User: What chemical problem does this site on bacterial pantothenate synthetase pose for a nanobody?

Target: MRMLLRVSIPVETGNAAAKAGTLGATIERILADLKPEAAYFFGDDEGQRAGAIVFDMTDSSQIPAVAEPWFLAFNAKLSFRPIMNPQDLATAGPSIAAAARQYGG

Starting nanobody: QVQLVESGGGLVQAEGSLRLSCLVSGDYNPFYPMGWYRQAPGKQREFVARIYGFGSTEYADSVRGRFTISKDNSKKTLYLQMGSLQPEDTAVYYCRLDSRDVYWGQGTQVTVSS

Predicted starting complex, target first:
């Protein structure tokens, strides 16, 4: 199942890691372990270091393995949600049409 | 789907230098680690060097200080600069990509003569 992980790193912990020279190296290792489909980094609306990471989750028991590196390394705030790419949405087309016929009036 | 093609192998004299290249074709994701492994006849394949997505590197003790791993993301190419080569460096050298699936190249022969 394709998942979006949003990561927000508090400014203080991000600064501490940057000053220690470990910010990039730690992120590298987390991404090497996770092996995501895609990863993007940006400043969020609150001015914090942030990431949007797309990965595959086959079972919910994988949540701690994905989350704990960010929690423990950065005290990060996280959110998870299932997402679709354009092909996933196209695959859902027949189901959407069926629902529209049954419930759409 | 990813394919890895090594090149740059050959015969070189002891204390010589050689640069290996590994071209990545297909979907390239620069934050996956890449590395070089080698296998001498009758031995198991062994780790040589690895480079992580943001440029951190690791080396086997036997090659530290003599070999340099690097990459060029714009060319989708991994490099291994090998210096101070010794006969014990003779092996087939393999490129590896540590994505969700592990990919290996077919290998390139390096032969170091005395």
């Amino acid at each position: 199942m394709r998942m979006l992980l949003r990561v927000s790193i508090p400014v203080e912990t991000g600064n501490a890691a940057a000053k220690a020279g470990t910010l990039g190296a730690t992120i590298e290792r987390i991404l090497a372990d996770l092996k995501p489909e895609a990863a993007y980094f940006f400043g969020d609306d609150e001015g914090q270091r942030a990431g949007a990471i797309v990965f595959d989750m086959t079972d919910s028991s994988q949540i701690p393995a994905v989350a704990e590196p960010w929690f423990l390394a950065f005290n990060a705030k996280l959110s998870f949600r299932p997402i679709m790419n354009p092909q996933d949405l196209a695959t859902a087309g027949p189901s959407i049409a069926a629902a529209a016929r049954q419930y759409g009036g | 789907q990813v394919q890895l093609v090594e090149s740059g192998g050959g015969l070189v004299q002891a204390e010589g230098s050689l640069r290996l290249s590994c071209l990545v074709s297909g979907d390239y994701n620069p934050f996956y680690p890449m590395g070089w492994y080698r296998q001498a006849p009758g031995k198991q394949r062994e780790f040589v060097a690895r480079i992580y997505g943001f440029g951190s590197t690791e080396y086997a003790d036997s090659v530290r200080g003599r070999f340099t791993i690097s990459k060029d993301n714009s060319k989708k190419t991994l490099y291994l600069q090998m210096g101070s080569l010794q006969p014990e460096d003779t092996a087939v050298y393999y490129c590896r990509l540590d994505s969700r699936d592990v990919y290996w190249g077919q290998g390139t022969q390096v032969t170091v003569s005395s």

Model: The site runs from a helix through a loop into a strand, mixing hydrophobic patches with charged side chains. A binder has to cover the former while giving the latter water or polar partners. Every structure and binding effect here is a computed prediction, not a measurement. Numbering is sequential along each chain, with no antibody scheme, and each trial changes the parent, the best design so far.

User: The first trial is Y52D in CDR2, where the tyrosine rests against target E28, R29 and A32. What happens?

Model: It gives a much poorer predicted binder, with no reliable pose. Aspartate probably cannot replace the ring's broad surface, and it brings negative charge near target E28.

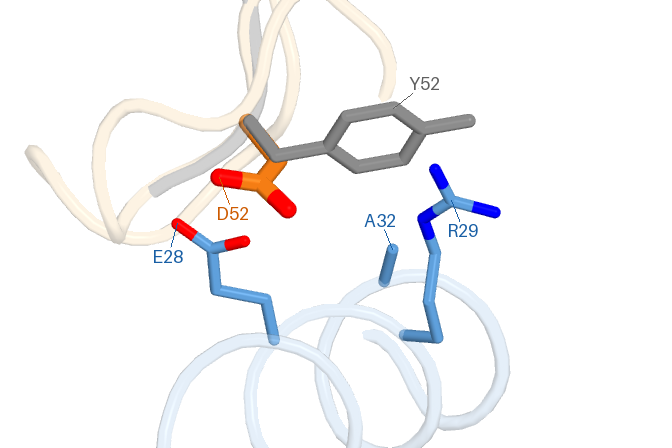
Y52D on the parent's pose by target E28, R29 and A32, with the old side chain gray, the new orange and target residues blue. Only one of the repeated predictions is pictured each time, with dashes for its possible hydrogen bonds; the discussion ignores those that don't recur across predictions.

User: Binder E58, also in CDR2, forms a salt bridge with target R29. What about E58W?

Model: The predicted binder is far poorer, and its placement is uncertain. Tryptophan is bulky and neutral, so losing the charge pair is a likely cause.

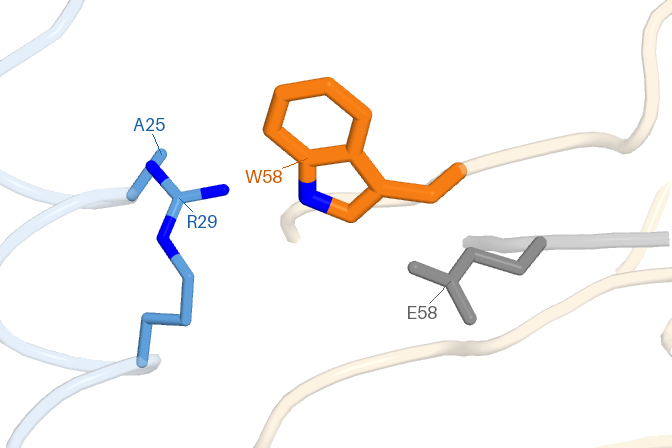
E58W with target A25 and R29.

User: And G55T, where the CDR2 glycine's backbone hydrogen-bonds to target E28?

Model: That makes a poorer predicted binder, without a dependable pose. Glycine allows backbone angles that branched threonine resists, and this turn may need them.

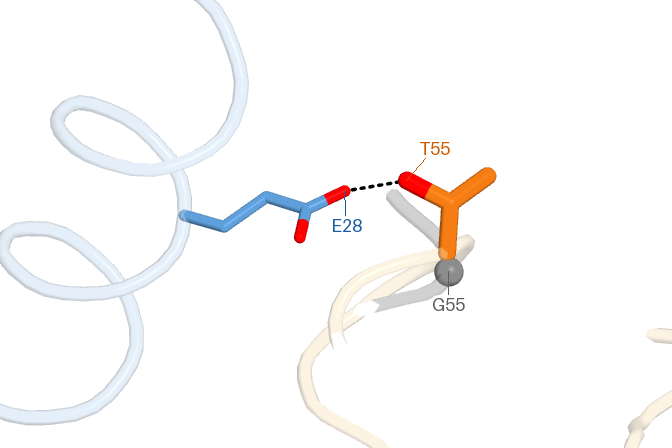
G55T beside target E28.

User: In CDR3, S99 only grazes target K35. How does S99V fare?

Model: It is a much poorer predicted binder and cannot be placed with confidence. So slight a contact does not explain the loss; perhaps serine helps shape the loop.

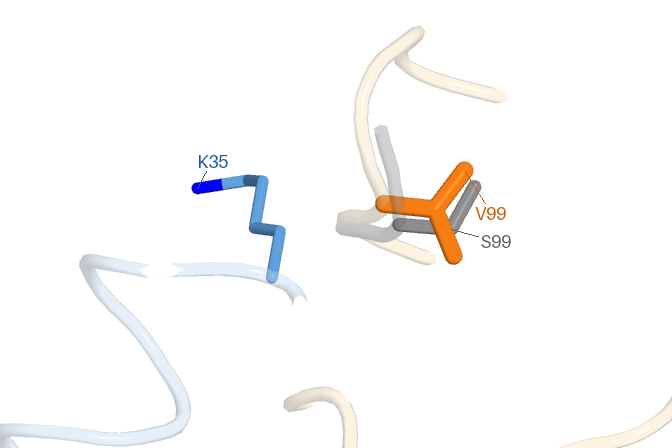
S99V on the parent's pose, near target K35.

User: F31 in CDR1 lies against target L31, P36, A38 and A39. What does F31G do?

Model: The result is a far poorer predicted binder with no clear pose. Removing the side chain presumably uncovers this hydrophobic patch and loosens the loop.

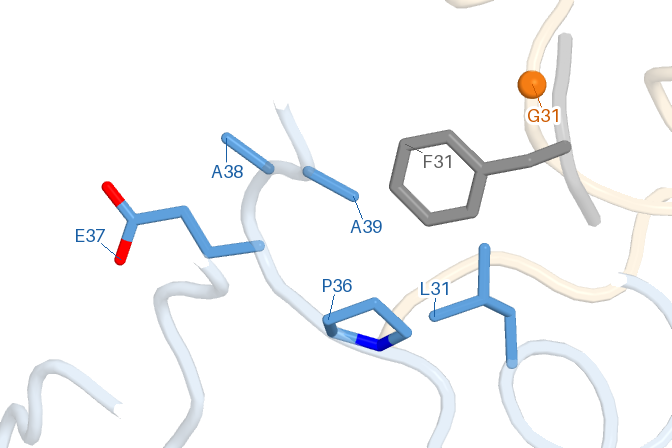
F31G with target L31 and P36 through A39.

User: What if that same phenylalanine grows, as in F31W?

Model: The predicted binder is about as good as the parent. Tryptophan covers target L31, P36, E37 and A38 and hydrogen-bonds to the P36 backbone, while binder Y32 loses its bond to the target K35 backbone. Gains and losses may cancel, and F31 stays.

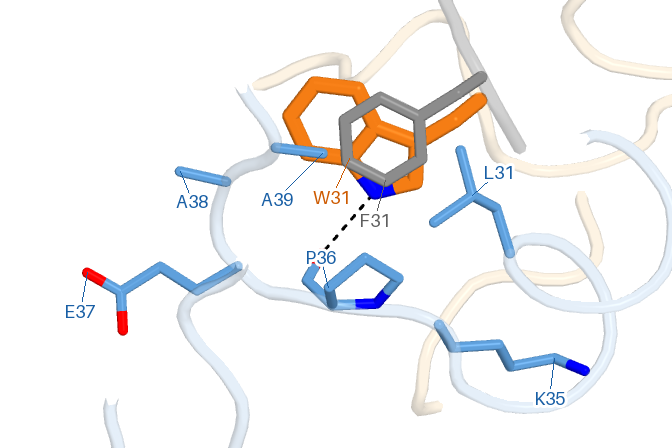
F31W with target L31 and K35 through A39.

User: How about Y52P, replacing the ring that lies on target E28, R29 and A32?

Model: Proline yields a much poorer predicted binder, lacking a trustworthy pose. Like aspartate, it probably covers too little of the helix, and it also constrains the backbone.

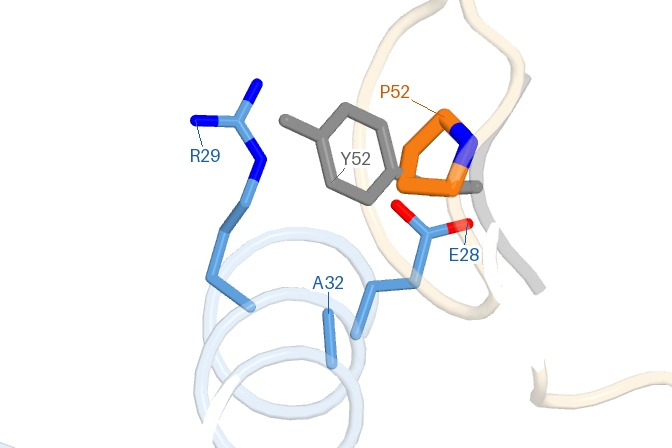
Y52P on the parent's pose, with target E28, R29 and A32.

User: E58Q keeps the shape of the glutamate paired with target R29 but drops its charge. What follows?

Model: A far poorer predicted binder follows, with its position unresolved. Since both neutral replacements fare badly whatever their size, the charge itself seems to matter.

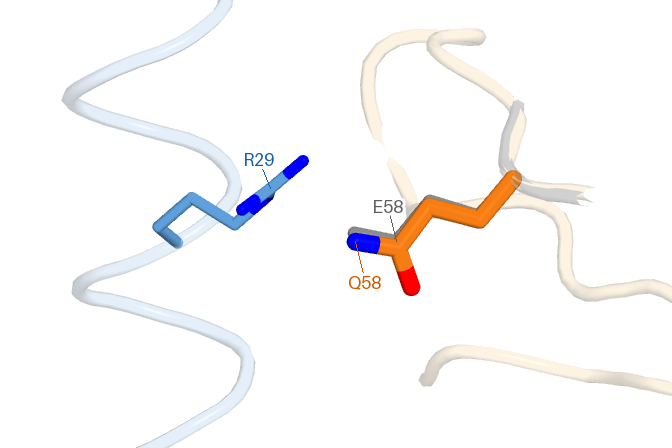
E58Q on the parent's pose, beside target R29.

User: Y32 in CDR1 leans on target K35 and hydrogen-bonds to the backbone of K35 and P36. What about Y32Q?

Model: This is a much poorer predicted binder, and no pose is convincing. Glutamine can hydrogen-bond, but likely lacks the reach and flat surface that tyrosine offers the target loop.

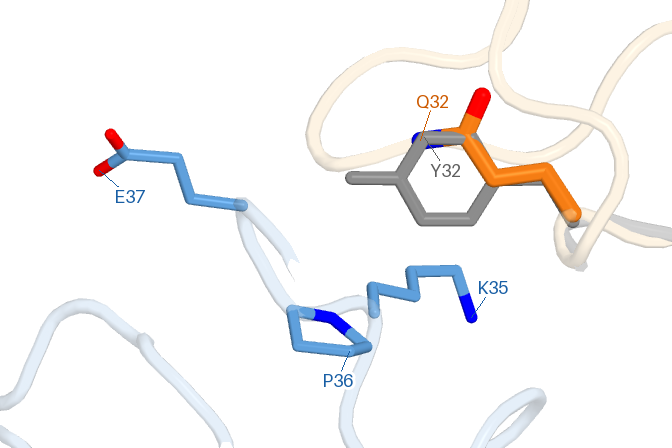
Y32Q on the parent's pose, with target K35, P36 and E37.

User: And Y32E, putting an acid where that tyrosine meets target K35 and P36?

Model: Again the predicted binder is far poorer, with no settled pose. A possible attraction to the lysine apparently cannot replace the ring and its hydroxyl, which can donate a hydrogen bond to a backbone carbonyl.

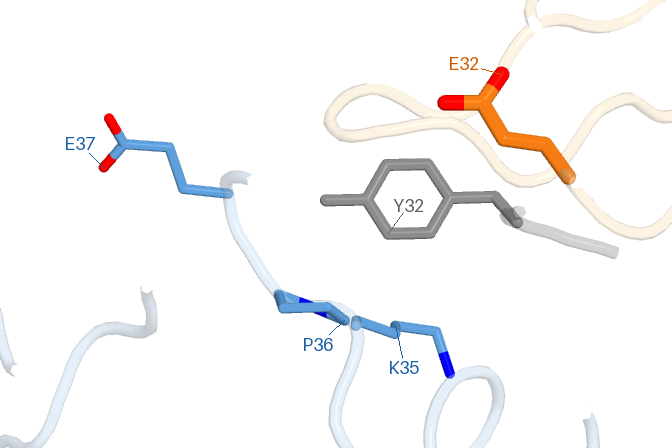
Y32E with target K35, P36 and E37.

User: R100 in CDR3 sits against target K35. What does R100M give?

Model: It gives a much poorer predicted binder of uncertain placement. Methionine could plausibly pack there too, so that contact leaves the loss unexplained.

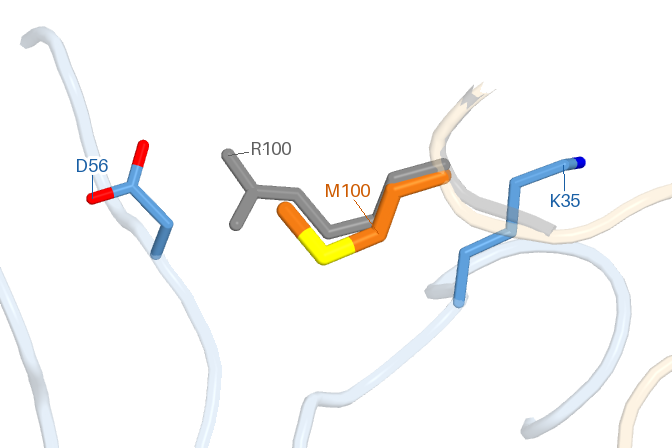
R100M on the parent's pose, with target K35 and D56.

User: G53 in CDR2 just brushes target E28. How does G53L do?

Model: It makes a better predicted binder and becomes the parent. Leucine only lightly touches target E28 and L31. Elsewhere, binder D98 gains a salt bridge to target K35, binder Y32 loses its bond to the K35 backbone, and binder F54 leaves target F41. The benefit may come indirectly, from a resettled interface.

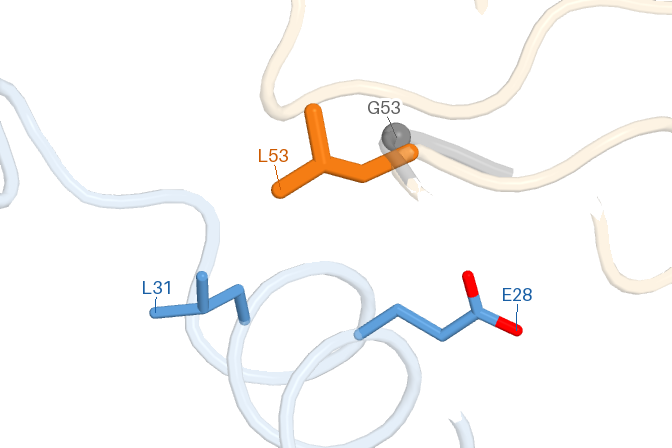
G53L with target E28 and L31.

User: Next is F31I, at the ring that starts out on target L31, P36, A38 and A39. What is the outcome?

Model: The predicted binder is much better, so I31 is carried forward alongside L53. Isoleucine touches just target L31 and P36, and that smaller footprint does not explain the gain. Glycine, tryptophan and isoleucine together suggest a need for hydrophobic bulk, with a compact shape perhaps fitting best, though only isoleucine is tried with L53.

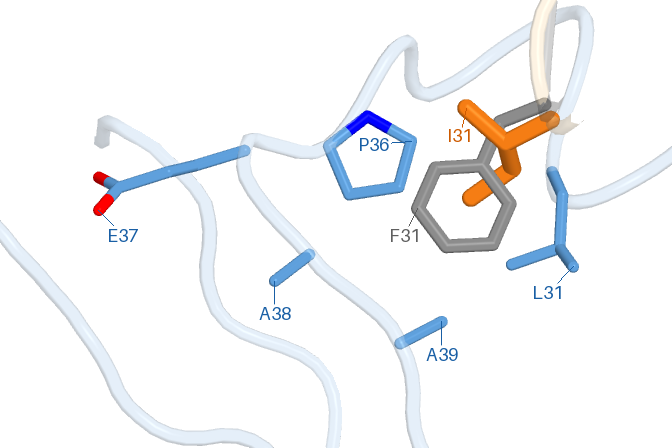
F31I with target L31 and P36 through A39.

User: What about reverting with L53G, removing the leucine that skims target E28 and L31?

Model: That leaves a poorer predicted binder, so leucine stays. Binder F54 regains target F41, but binder I31 loses target L31, and the backbone of binder D98 loses a hydrogen bond to target K35. Leucine may help position the other loops.

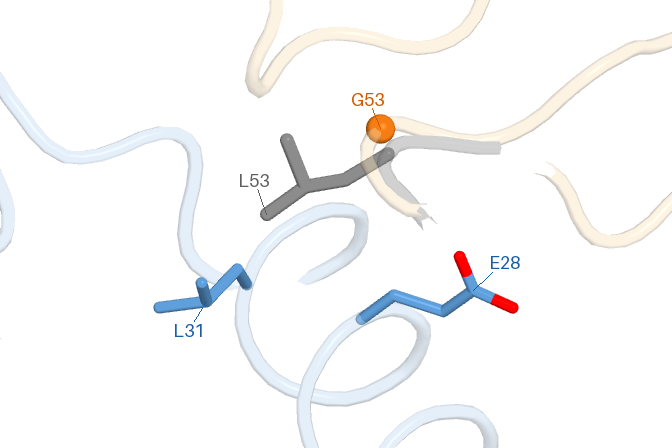
L53G with target E28 and L31.

User: F54 in CDR2 nestles against target G24, I27 and E28, with its backbone bonded to E28. And F54Y?

Model: The added hydroxyl makes for a poorer predicted binder. Tyrosine keeps the backbone bond and the packing on target G24 and E28, but loses I27. A polar tip probably suits that hydrophobic spot less well.

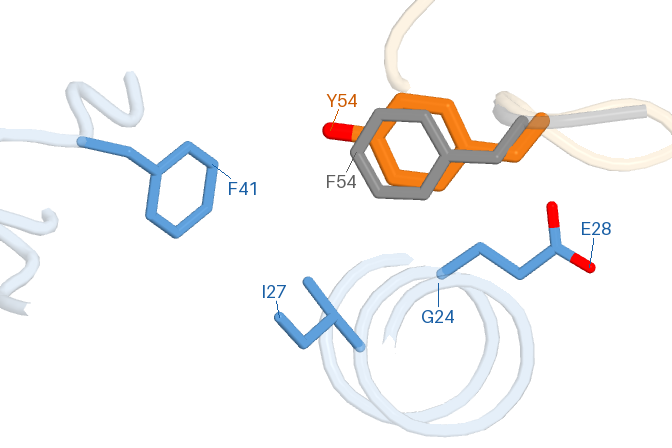
F54Y with target G24, I27, E28 and F41.

User: How does L53F fare, replacing leucine's light touch on target E28 and L31?

Model: It is a far poorer predicted binder. The ring grazes only target E28, which says little about so large a loss. With glycine also behind leucine, the position may want moderate bulk.

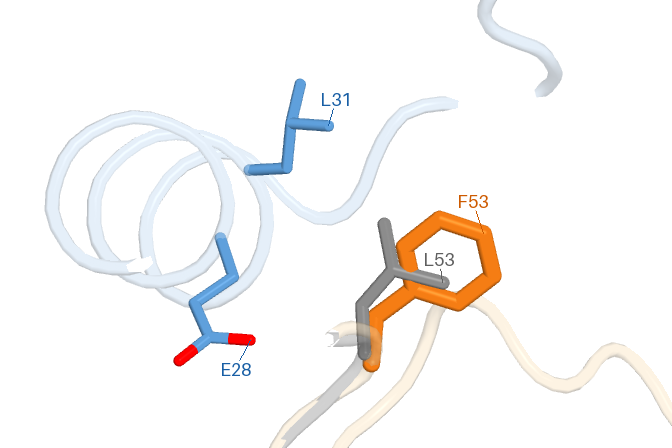
L53F with target E28 and L31.

User: S56 in CDR2 hydrogen-bonds to target E28 through both backbone and side chain. What does S56Y do?

Model: A much poorer predicted binder results. Tyrosine keeps the backbone bond and lies against target E28, but the side-chain bond disappears, as does the one from binder G55. The ring likely disrupts the turn's hold on the glutamate.

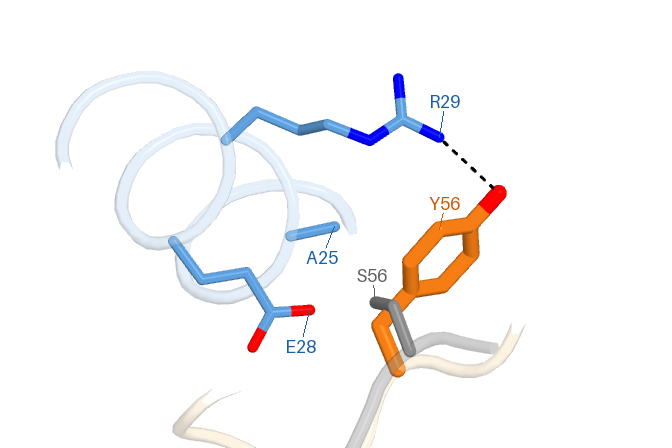
S56Y with target A25, E28 and R29.

User: Which design is best overall?

Model: The one carrying G53L and F31I is a far better predicted binder than the start, though its modelled interface is only moderately confident.

Final nanobody: QVQLVESGGGLVQAEGSLRLSCLVSGDYNPIYPMGWYRQAPGKQREFVARIYLFGSTEYADSVRGRFTISKDNSKKTLYLQMGSLQPEDTAVYYCRLDSRDVYWGQGTQVTVSS

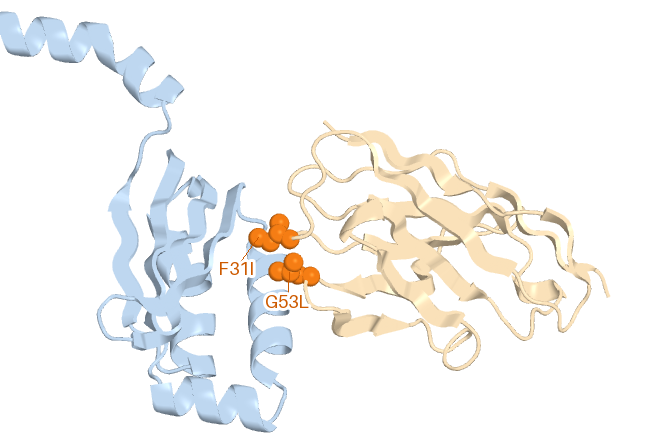
The whole final complex, with the target pale blue, the binder pale orange and the F31I and G53L side chains as orange spheres.

User: So what does this target want from a binder?

Model: Along the helix, the predictions favor CDR2 with tyrosine at 52 over target E28, R29 and A32, and phenylalanine at 54 against target G24 and I27. They favor binder G55 and S56 hydrogen-bonding to target E28, an acid at 58 opposite target R29, and a mid-sized hydrophobe, leucine, at 53.

Around the target loop, they favor a compact hydrophobe, isoleucine, at binder 31 on target L31 and P36, and tyrosine at binder 32 against target K35 and P36. In CDR3, where D98 and R100 meet target K35, they favor keeping S99 and R100, for unclear reasons.

On the binder, they argue against stripping the side chain at 31, removing the rings at 32 or 52, neutralizing 58, adding a polar tip at 54, or crowding the turn with threonine at 55 or aromatics at 53 or 56.